Student: The target is the small subunit of molybdopterin converting factor from Streptosporangiales, or possibly one domain of it: MSARPVMLVTFVLPSTLRHWVGDTSEVRVFAVADHRDTQPTLGGALDTLRRTHPSLEQRLRDDYGRIRRHINMFVCGENARRIGGLDCVLPPGAEVYVLPALA

The starting design is a 94-residue minibinder: PIQELIKKAFRLMDKFLANPFDVKLQTEHAKAMFELGEALSDVVRTPKQKELSSQVGQNHLKNVVNYDNGDVEEAVKDAKKAKKYLKELEKELN

The two are predicted to dock like this:
Amino acid sequence: MSARPVMLVTFVLPSTLRHWVGDTSEVRVFAVADHRDTQPTLGGALDTLRRTHPSLEQRLRDDYGRIRRHINMFVCGENARRIGGLDCVLPPGAEVYVLPALA
Amino acid sequence: PIQELIKKAFRLMDKFLANPFDVKLQTEHAKAMFELGEALSDVVRTPKQKELSSQVGQNHLKNVVNYDNGDVEEAVKDAKKAKKYLKELEKELN
């Protein structure tokens, strides 16, 4: 009962965002759960991303920590906005696909 | 309604698969699949329907990323898998 769960989360990036991270297609971060009996969330993973890749994260969330309107993130094939947004619980080995909204 | 979005998705998937190096067809196919995915969130109920919908979405996302990377051959495989799961999901919705 000493440590909060930690998970490796992979952000899969479209070509339009890769120049913020040296043209890599994926960025991996360790997301830490808020509590010992919970799992890491999308918001937690993005908080780690803000520390490790601040320029990229600033393209994904605004100054208030909200996912920007023109950005969609998908967890398990489903838009995170429909499954809790930042509070979306991430499965083990989660891949978060980051795509621009197609408008 | 969901059935019209499914029909549109199949039509555009087939057009893409017939001409996979056409970026315009990939763009139209991807847009239709995203529109369908949004609508499916409101329709799927059973665990089997939810799992099939998740598989459609996951393979579609792989298609988009692989195509964006220039790996059109892998993107074609991803679209075929998404089509397979969408056929299965359509049966479960009827």

Where do they meet?

Tutor: Every structure and effect here is a prediction, with no binding measurement behind it. The binder's second and third helices cover a hydrophobic patch formed by target Phe74, Tyr97, Leu99 and Leu102. Binder Glu38, Ser41 and Asp42 make polar contacts with target Arg82, while binder Asp68 and Asn69 reach target Ser15 and Arg18.

Student: Binder Gln58, in the third helix, rests against target Cys76. Is binding tighter, looser or the same with Q58K?

Tutor: Looser, by prediction. No reliable bound arrangement emerges, so contacts cannot tell us why. The starting sequence remains the working design.

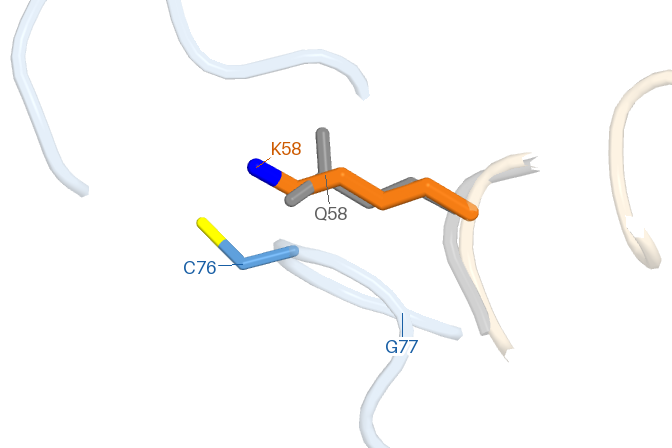
Q58K beside target Cys76 and Gly77, with the old side chain gray, the new one orange and target residues blue. Here and below, any dashes link polar atoms that lie close in one sampled model; the text goes by what most predictions agree on, which may be fewer bonds.

Student: Binder Phe34 lies against target Phe74, Leu99 and Leu102, and binder Asp68 hydrogen-bonds to target Ser15. Does binding go down with F34A and D68Q?

Tutor: Yes, predicted binding drops sharply, and the binder's placement becomes uncertain. Losing the ring's hydrophobic cover or disturbing the hydrogen bonds could each contribute.

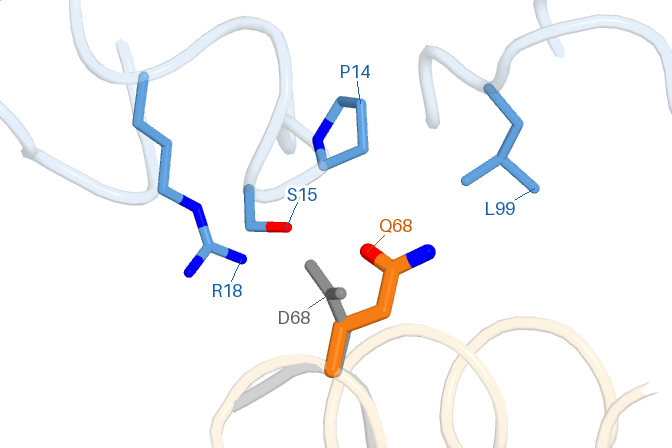
D68Q, overlaid on the earlier pose, near target Pro14, Ser15, Arg18 and Leu99.

Student: Binder Ser41 hydrogen-bonds to target Arg82, and binder Gln58 touches target Cys76. What do S41P and Q58H do to engagement?

Tutor: The expected engagement is weaker, with no dependable pose. Proline may distort the second helix, though its effect cannot be separated from the histidine's.

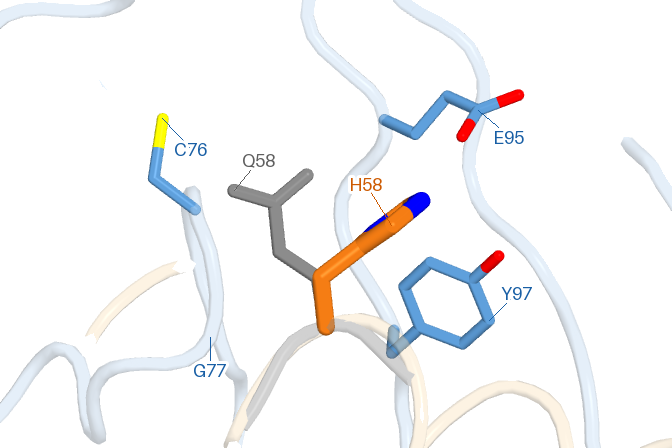
Q58H with target Cys76, Gly77, Glu95 and Tyr97.

Student: Are S41F and Q58W, at those same contacts with target Arg82 and Cys76, likely to hurt?

Tutor: Yes, they are predicted to hurt badly. The complex is too uncertain to interpret, but two large rings may be hard to fit where smaller polar groups sit.

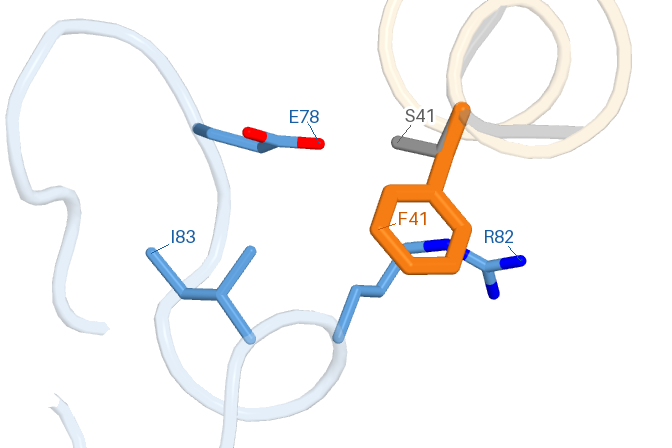
S41F, overlaid on the earlier pose, near target Glu78, Arg82 and Ile83.

Student: Binder Glu38 forms a salt bridge with target Arg82. Is E38K neutral when paired with Q58I, at the contact with target Cys76?

Tutor: No, the pair is computed to be very detrimental and gives no trustworthy pose. Lysine would put a positive charge near the arginine, a plausible penalty, although isoleucine may share the blame.

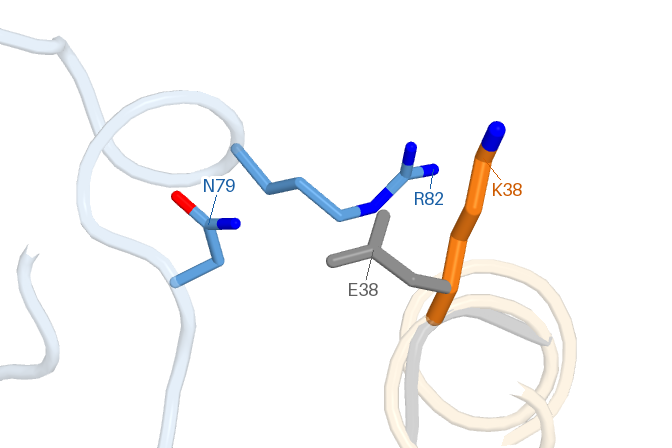
E38K, overlaid on the earlier pose, with target Asn79 and Arg82.

Student: Binder Leu61, in the third helix, sits against target Phe74, Gly77 and Tyr97. What is the verdict on L61V?

Tutor: Tighter, in the prediction. Valine keeps target Phe74 and Tyr97 and exchanges Gly77 for Leu99. A shorter hydrophobic side chain may let the helix settle more comfortably on the patch. L61V enters the working design.

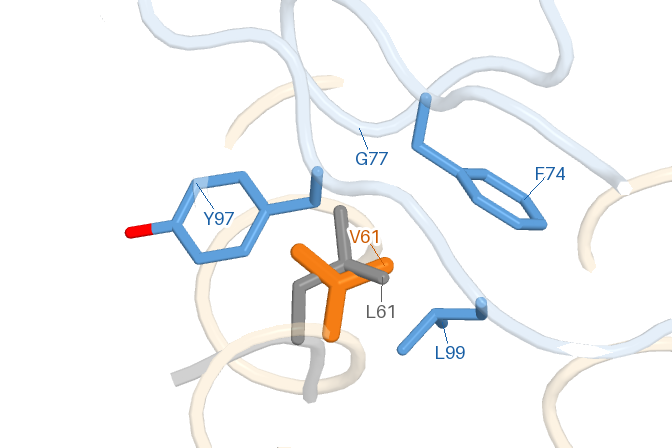
L61V among target Phe74, Gly77, Tyr97 and Leu99.

Student: Binder Ser54, earlier in that helix, hydrogen-bonds to the backbone of target Cys76. Does binding fall after S54R?

Tutor: No, predicted binding rises instead. Arginine lies against target Glu78, and binder Gln58 gains a hydrogen bond to the backbone of target Gly77. A long, positive side chain probably suits this acidic spot on the loop, though no salt bridge appears. S54R is carried forward too.

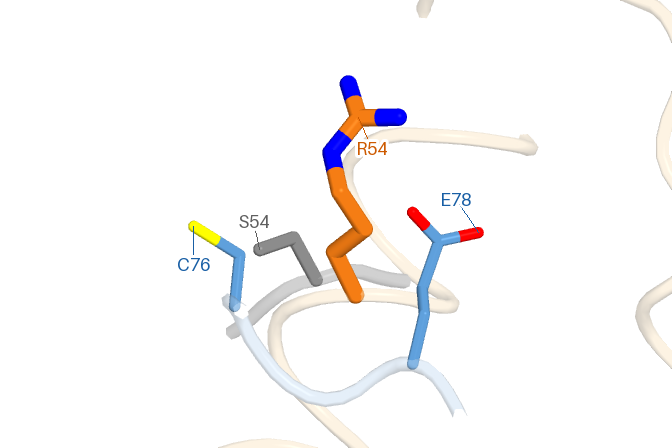
S54R beside target Cys76 and Glu78.

Student: Binder Arg54 now touches target Glu78, and binder Asn69 hydrogen-bonds to target Arg18. What follows for engagement from R54M with N69E?

Tutor: Much weaker engagement is expected, with no clear placement of the binder. Both replacements make it more negative, which might be unwelcome near target Glu78, but the cause is unresolved.

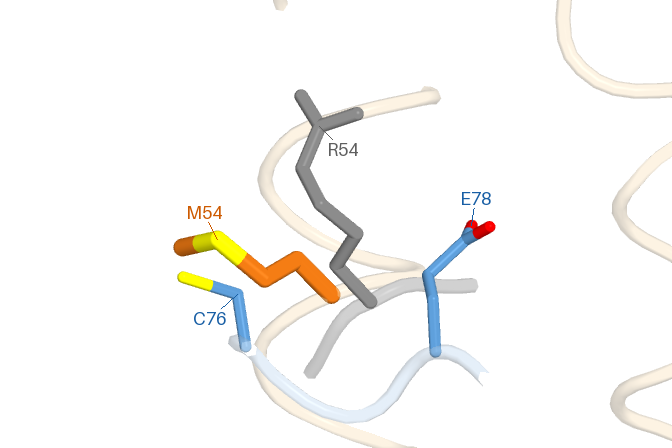
R54M beside target Cys76 and Glu78.

Student: Binder Val61 contacts target Phe74, Tyr97 and Leu99. Is V61A likely to harm the interaction?

Tutor: Yes, the predicted harm is large, and no convincing pose remains. In this working design, alanine may offer too little hydrophobic surface to hold the helix in place.

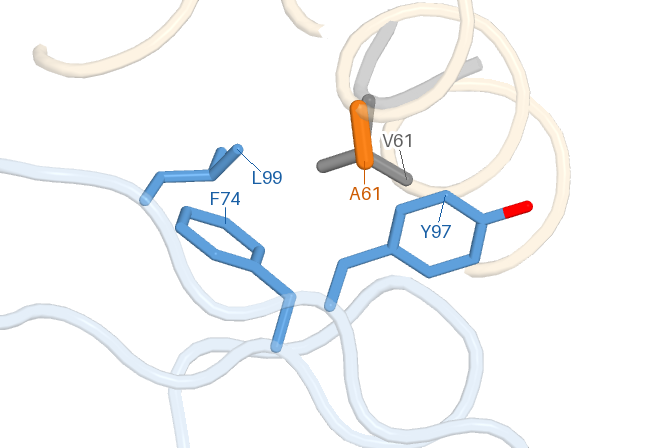
V61A with target Phe74, Tyr97 and Leu99.

Student: Binder Ala30 grazes target Leu102, while binder Glu38 hydrogen-bonds to target Asn79 and pairs with target Arg82. Is A30N with E38L neutral?

Tutor: No, it is modelled as strongly detrimental. Binder Asn30 still only brushes the leucine, while Leu38 loses both polar interactions and hardly reaches the arginine. Removing the acid is the likelier cause, though this variant does not isolate it.

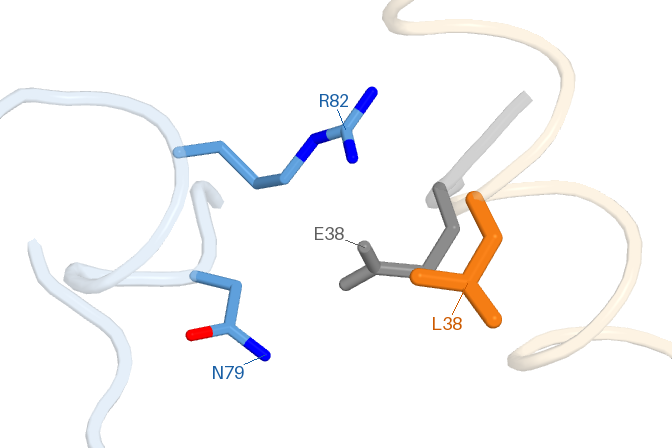
E38L with target Asn79 and Arg82.

Student: Binder Ser41 hydrogen-bonds to target Arg82, and binder Val64 leans on target Leu99. Tighter, looser or the same with S41N and V64I?

Tutor: Far looser, as computed. Both new side chains touch the same partners, but the hydrogen bond disappears, and binder Phe34 loses target Leu99. Extra bulk at either position may shift the fit.

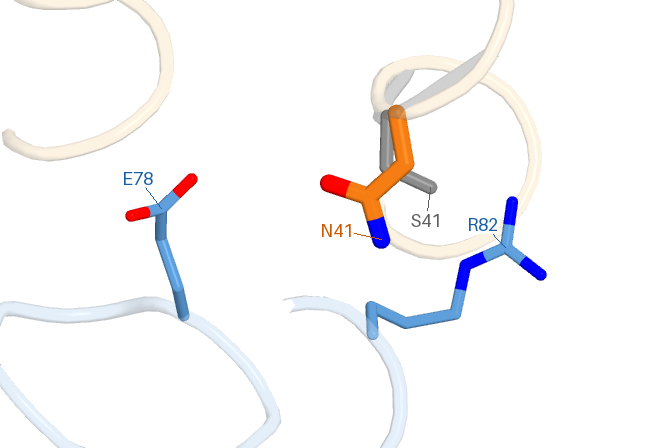
S41N near target Glu78 and Arg82.

Student: Binder Phe34 covers target Phe74, Leu99 and Leu102, and binder Gln58 bonds to the backbone of target Gly77. Does binding decline with F34W and Q58L?

Tutor: Yes, predicted binding declines steeply, leaving the pose in doubt. Leucine's side chain cannot make that hydrogen bond, and tryptophan may crowd the patch; either could matter.

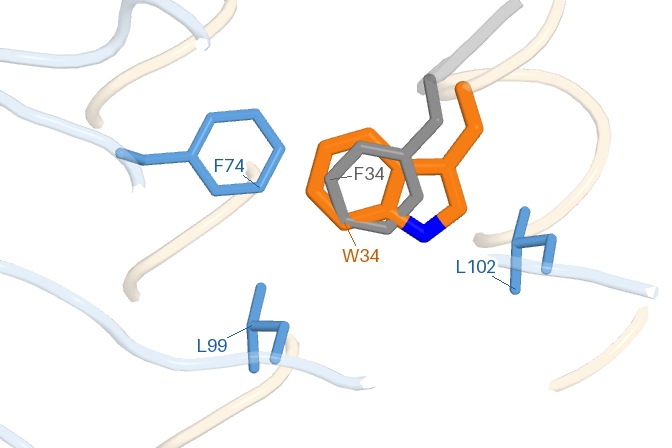
F34W with target Phe74, Leu99 and Leu102.

Student: Binder Lys62 only skims target Tyr97. What consequence does K62R have for engagement?

Tutor: Essentially no change is predicted. Arginine lies more fully against the tyrosine, but a fuller contact need not bring a gain. The working design keeps Lys62.

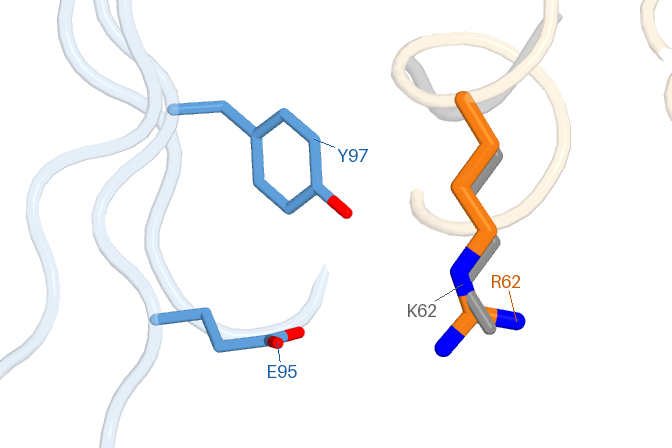
K62R beside target Glu95 and Tyr97.

Student: Would F34V alone hurt, given that the binder's ring meets target Phe74, Leu99 and Leu102?

Tutor: Yes, it is expected to hurt greatly. Valine makes no lasting target contact, although binder Asp68 gains packing against target Ser15. Hydrophobic character seems insufficient here without phenylalanine's reach from the second helix.

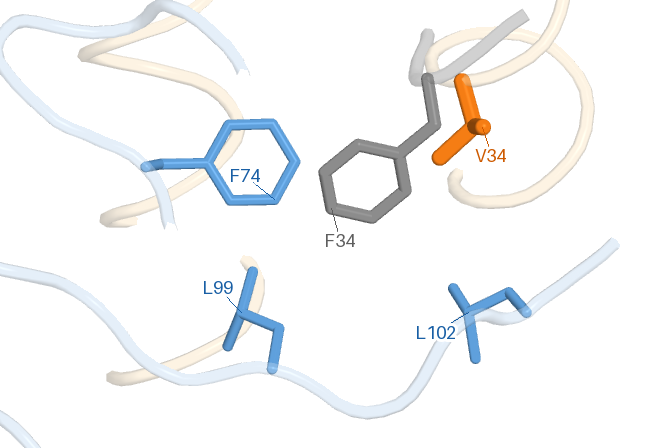
F34V with target Phe74, Leu99 and Leu102.

Student: Binder Val61 touches target Phe74, Tyr97 and Leu99, and binder Asn69 bonds to target Arg18. Are V61A and N69H together neutral?

Tutor: No, they are predicted to be beneficial, and both join the working design. Alanine retains target Phe74 and Tyr97. Histidine hydrogen-bonds to the backbone of target Leu13 and nestles against Pro14, Ser15, Arg18 and Ser25.

Other contacts shift too. Binder Phe34 trades target Leu99 for Asn72, binder His60 gains target Phe74, and binder Val65 loses target Val12. Binder Asp68 gains target Pro14 but gives up a salt bridge to target Arg18.

Since V61A alone does much worse, histidine appears responsible for the rescue, perhaps by anchoring this end of the helix. Whether alanine beats valine alongside it is unknown.

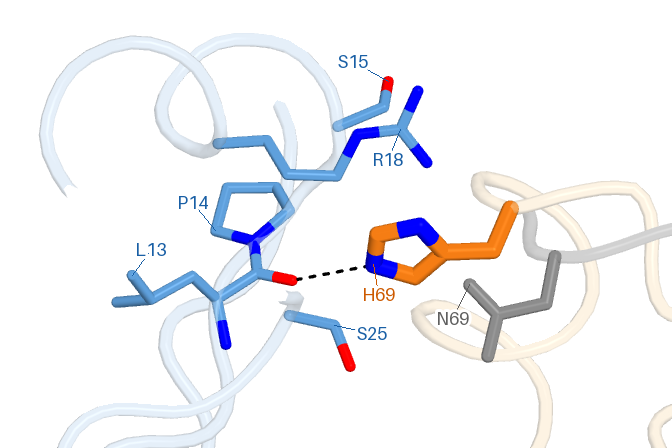
N69H among target Leu13, Pro14, Ser15, Arg18 and Ser25.

Student: Binder Leu25 and Asn66, in the second and third helices, have no consistent target contact. What is the verdict on L25A with N66D?

Tutor: Much looser predicted binding. Neither new residue engages the target, so contacts do not explain it. The binder's own packing or charge might be involved.

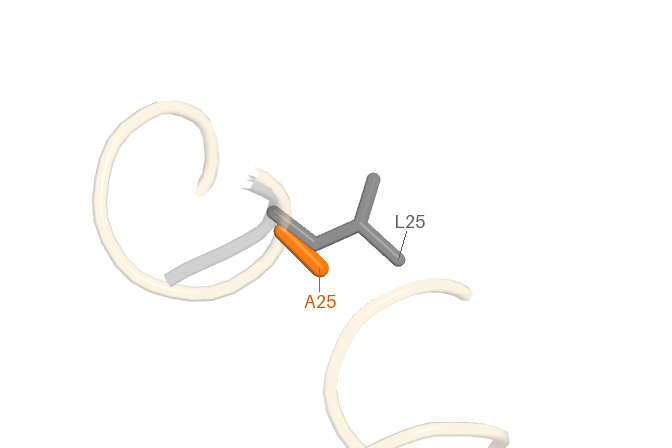
L25A, with no target residue near enough to draw.

Student: Binder Ala61 sits against target Phe74 and Tyr97. Does binding go down after A61M?

Tutor: Yes, modelled binding falls a long way, and the binder has no well-defined placement. Methionine is probably too long for this space, consistent with valine's earlier advantage over leucine. Ala61 stays.

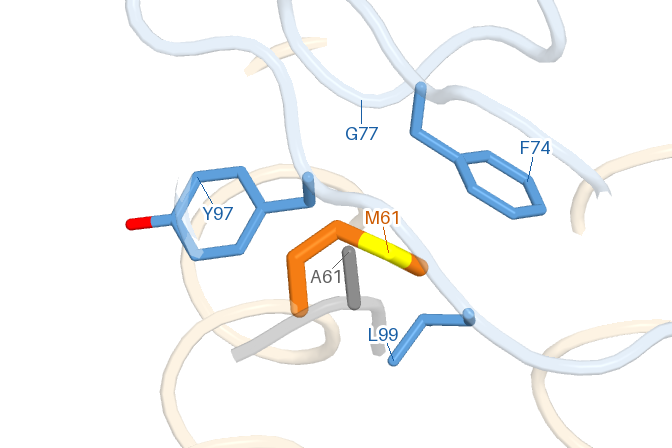
A61M with target Phe74, Gly77, Tyr97 and Leu99.

Student: Which design is best overall?

Tutor: The one carrying S54R, L61A and N69H relative to the start. Its predicted binding is far better, and its interface is modelled with confidence: PIQELIKKAFRLMDKFLANPFDVKLQTEHAKAMFELGEALSDVVRTPKQKELSRQVGQNHAKNVVNYDHGDVEEAVKDAKKAKKYLKELEKELN

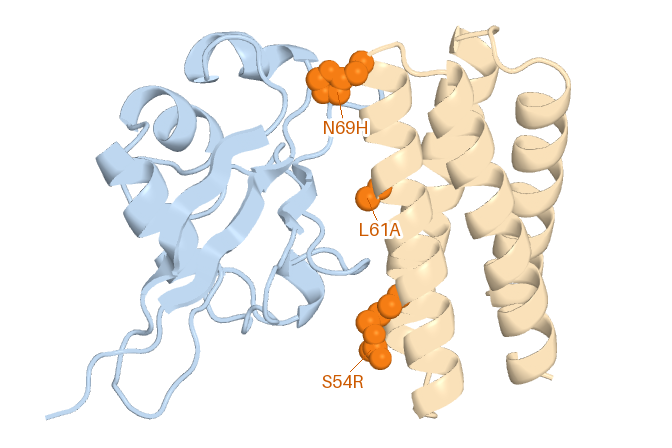
The final complex, with the target pale blue, the binder pale orange and side chains that differ from the start as orange spheres.

Student: What does this target want from a binder?

Tutor: The predictions favor a closely fitted hydrophobic center. That means phenylalanine at binder position 34, reaching target Phe74 and Leu102, and a compact residue at 61 against target Phe74 and Tyr97: valine, or alanine when binder His69 is present.

Around that center, they favor histidine at 69 against target Leu13 through Ser15, and arginine at 54 beside target Glu78. They also favor keeping binder Glu38, Ser41 and Asp42 around target Arg82, binder Gln58 at the backbone of target Gly77, and binder Asp68 at target Ser15. That support is less direct, since among these only Gln58 is replaced alone and Asp42 is never varied.

They disfavor shrinking position 34, a long side chain at 61 and lysine at 58. Paired replacements also suggest avoiding loss of the acid at 38 or added bulk at 41, and caution against assuming that residues without target contacts are free to change.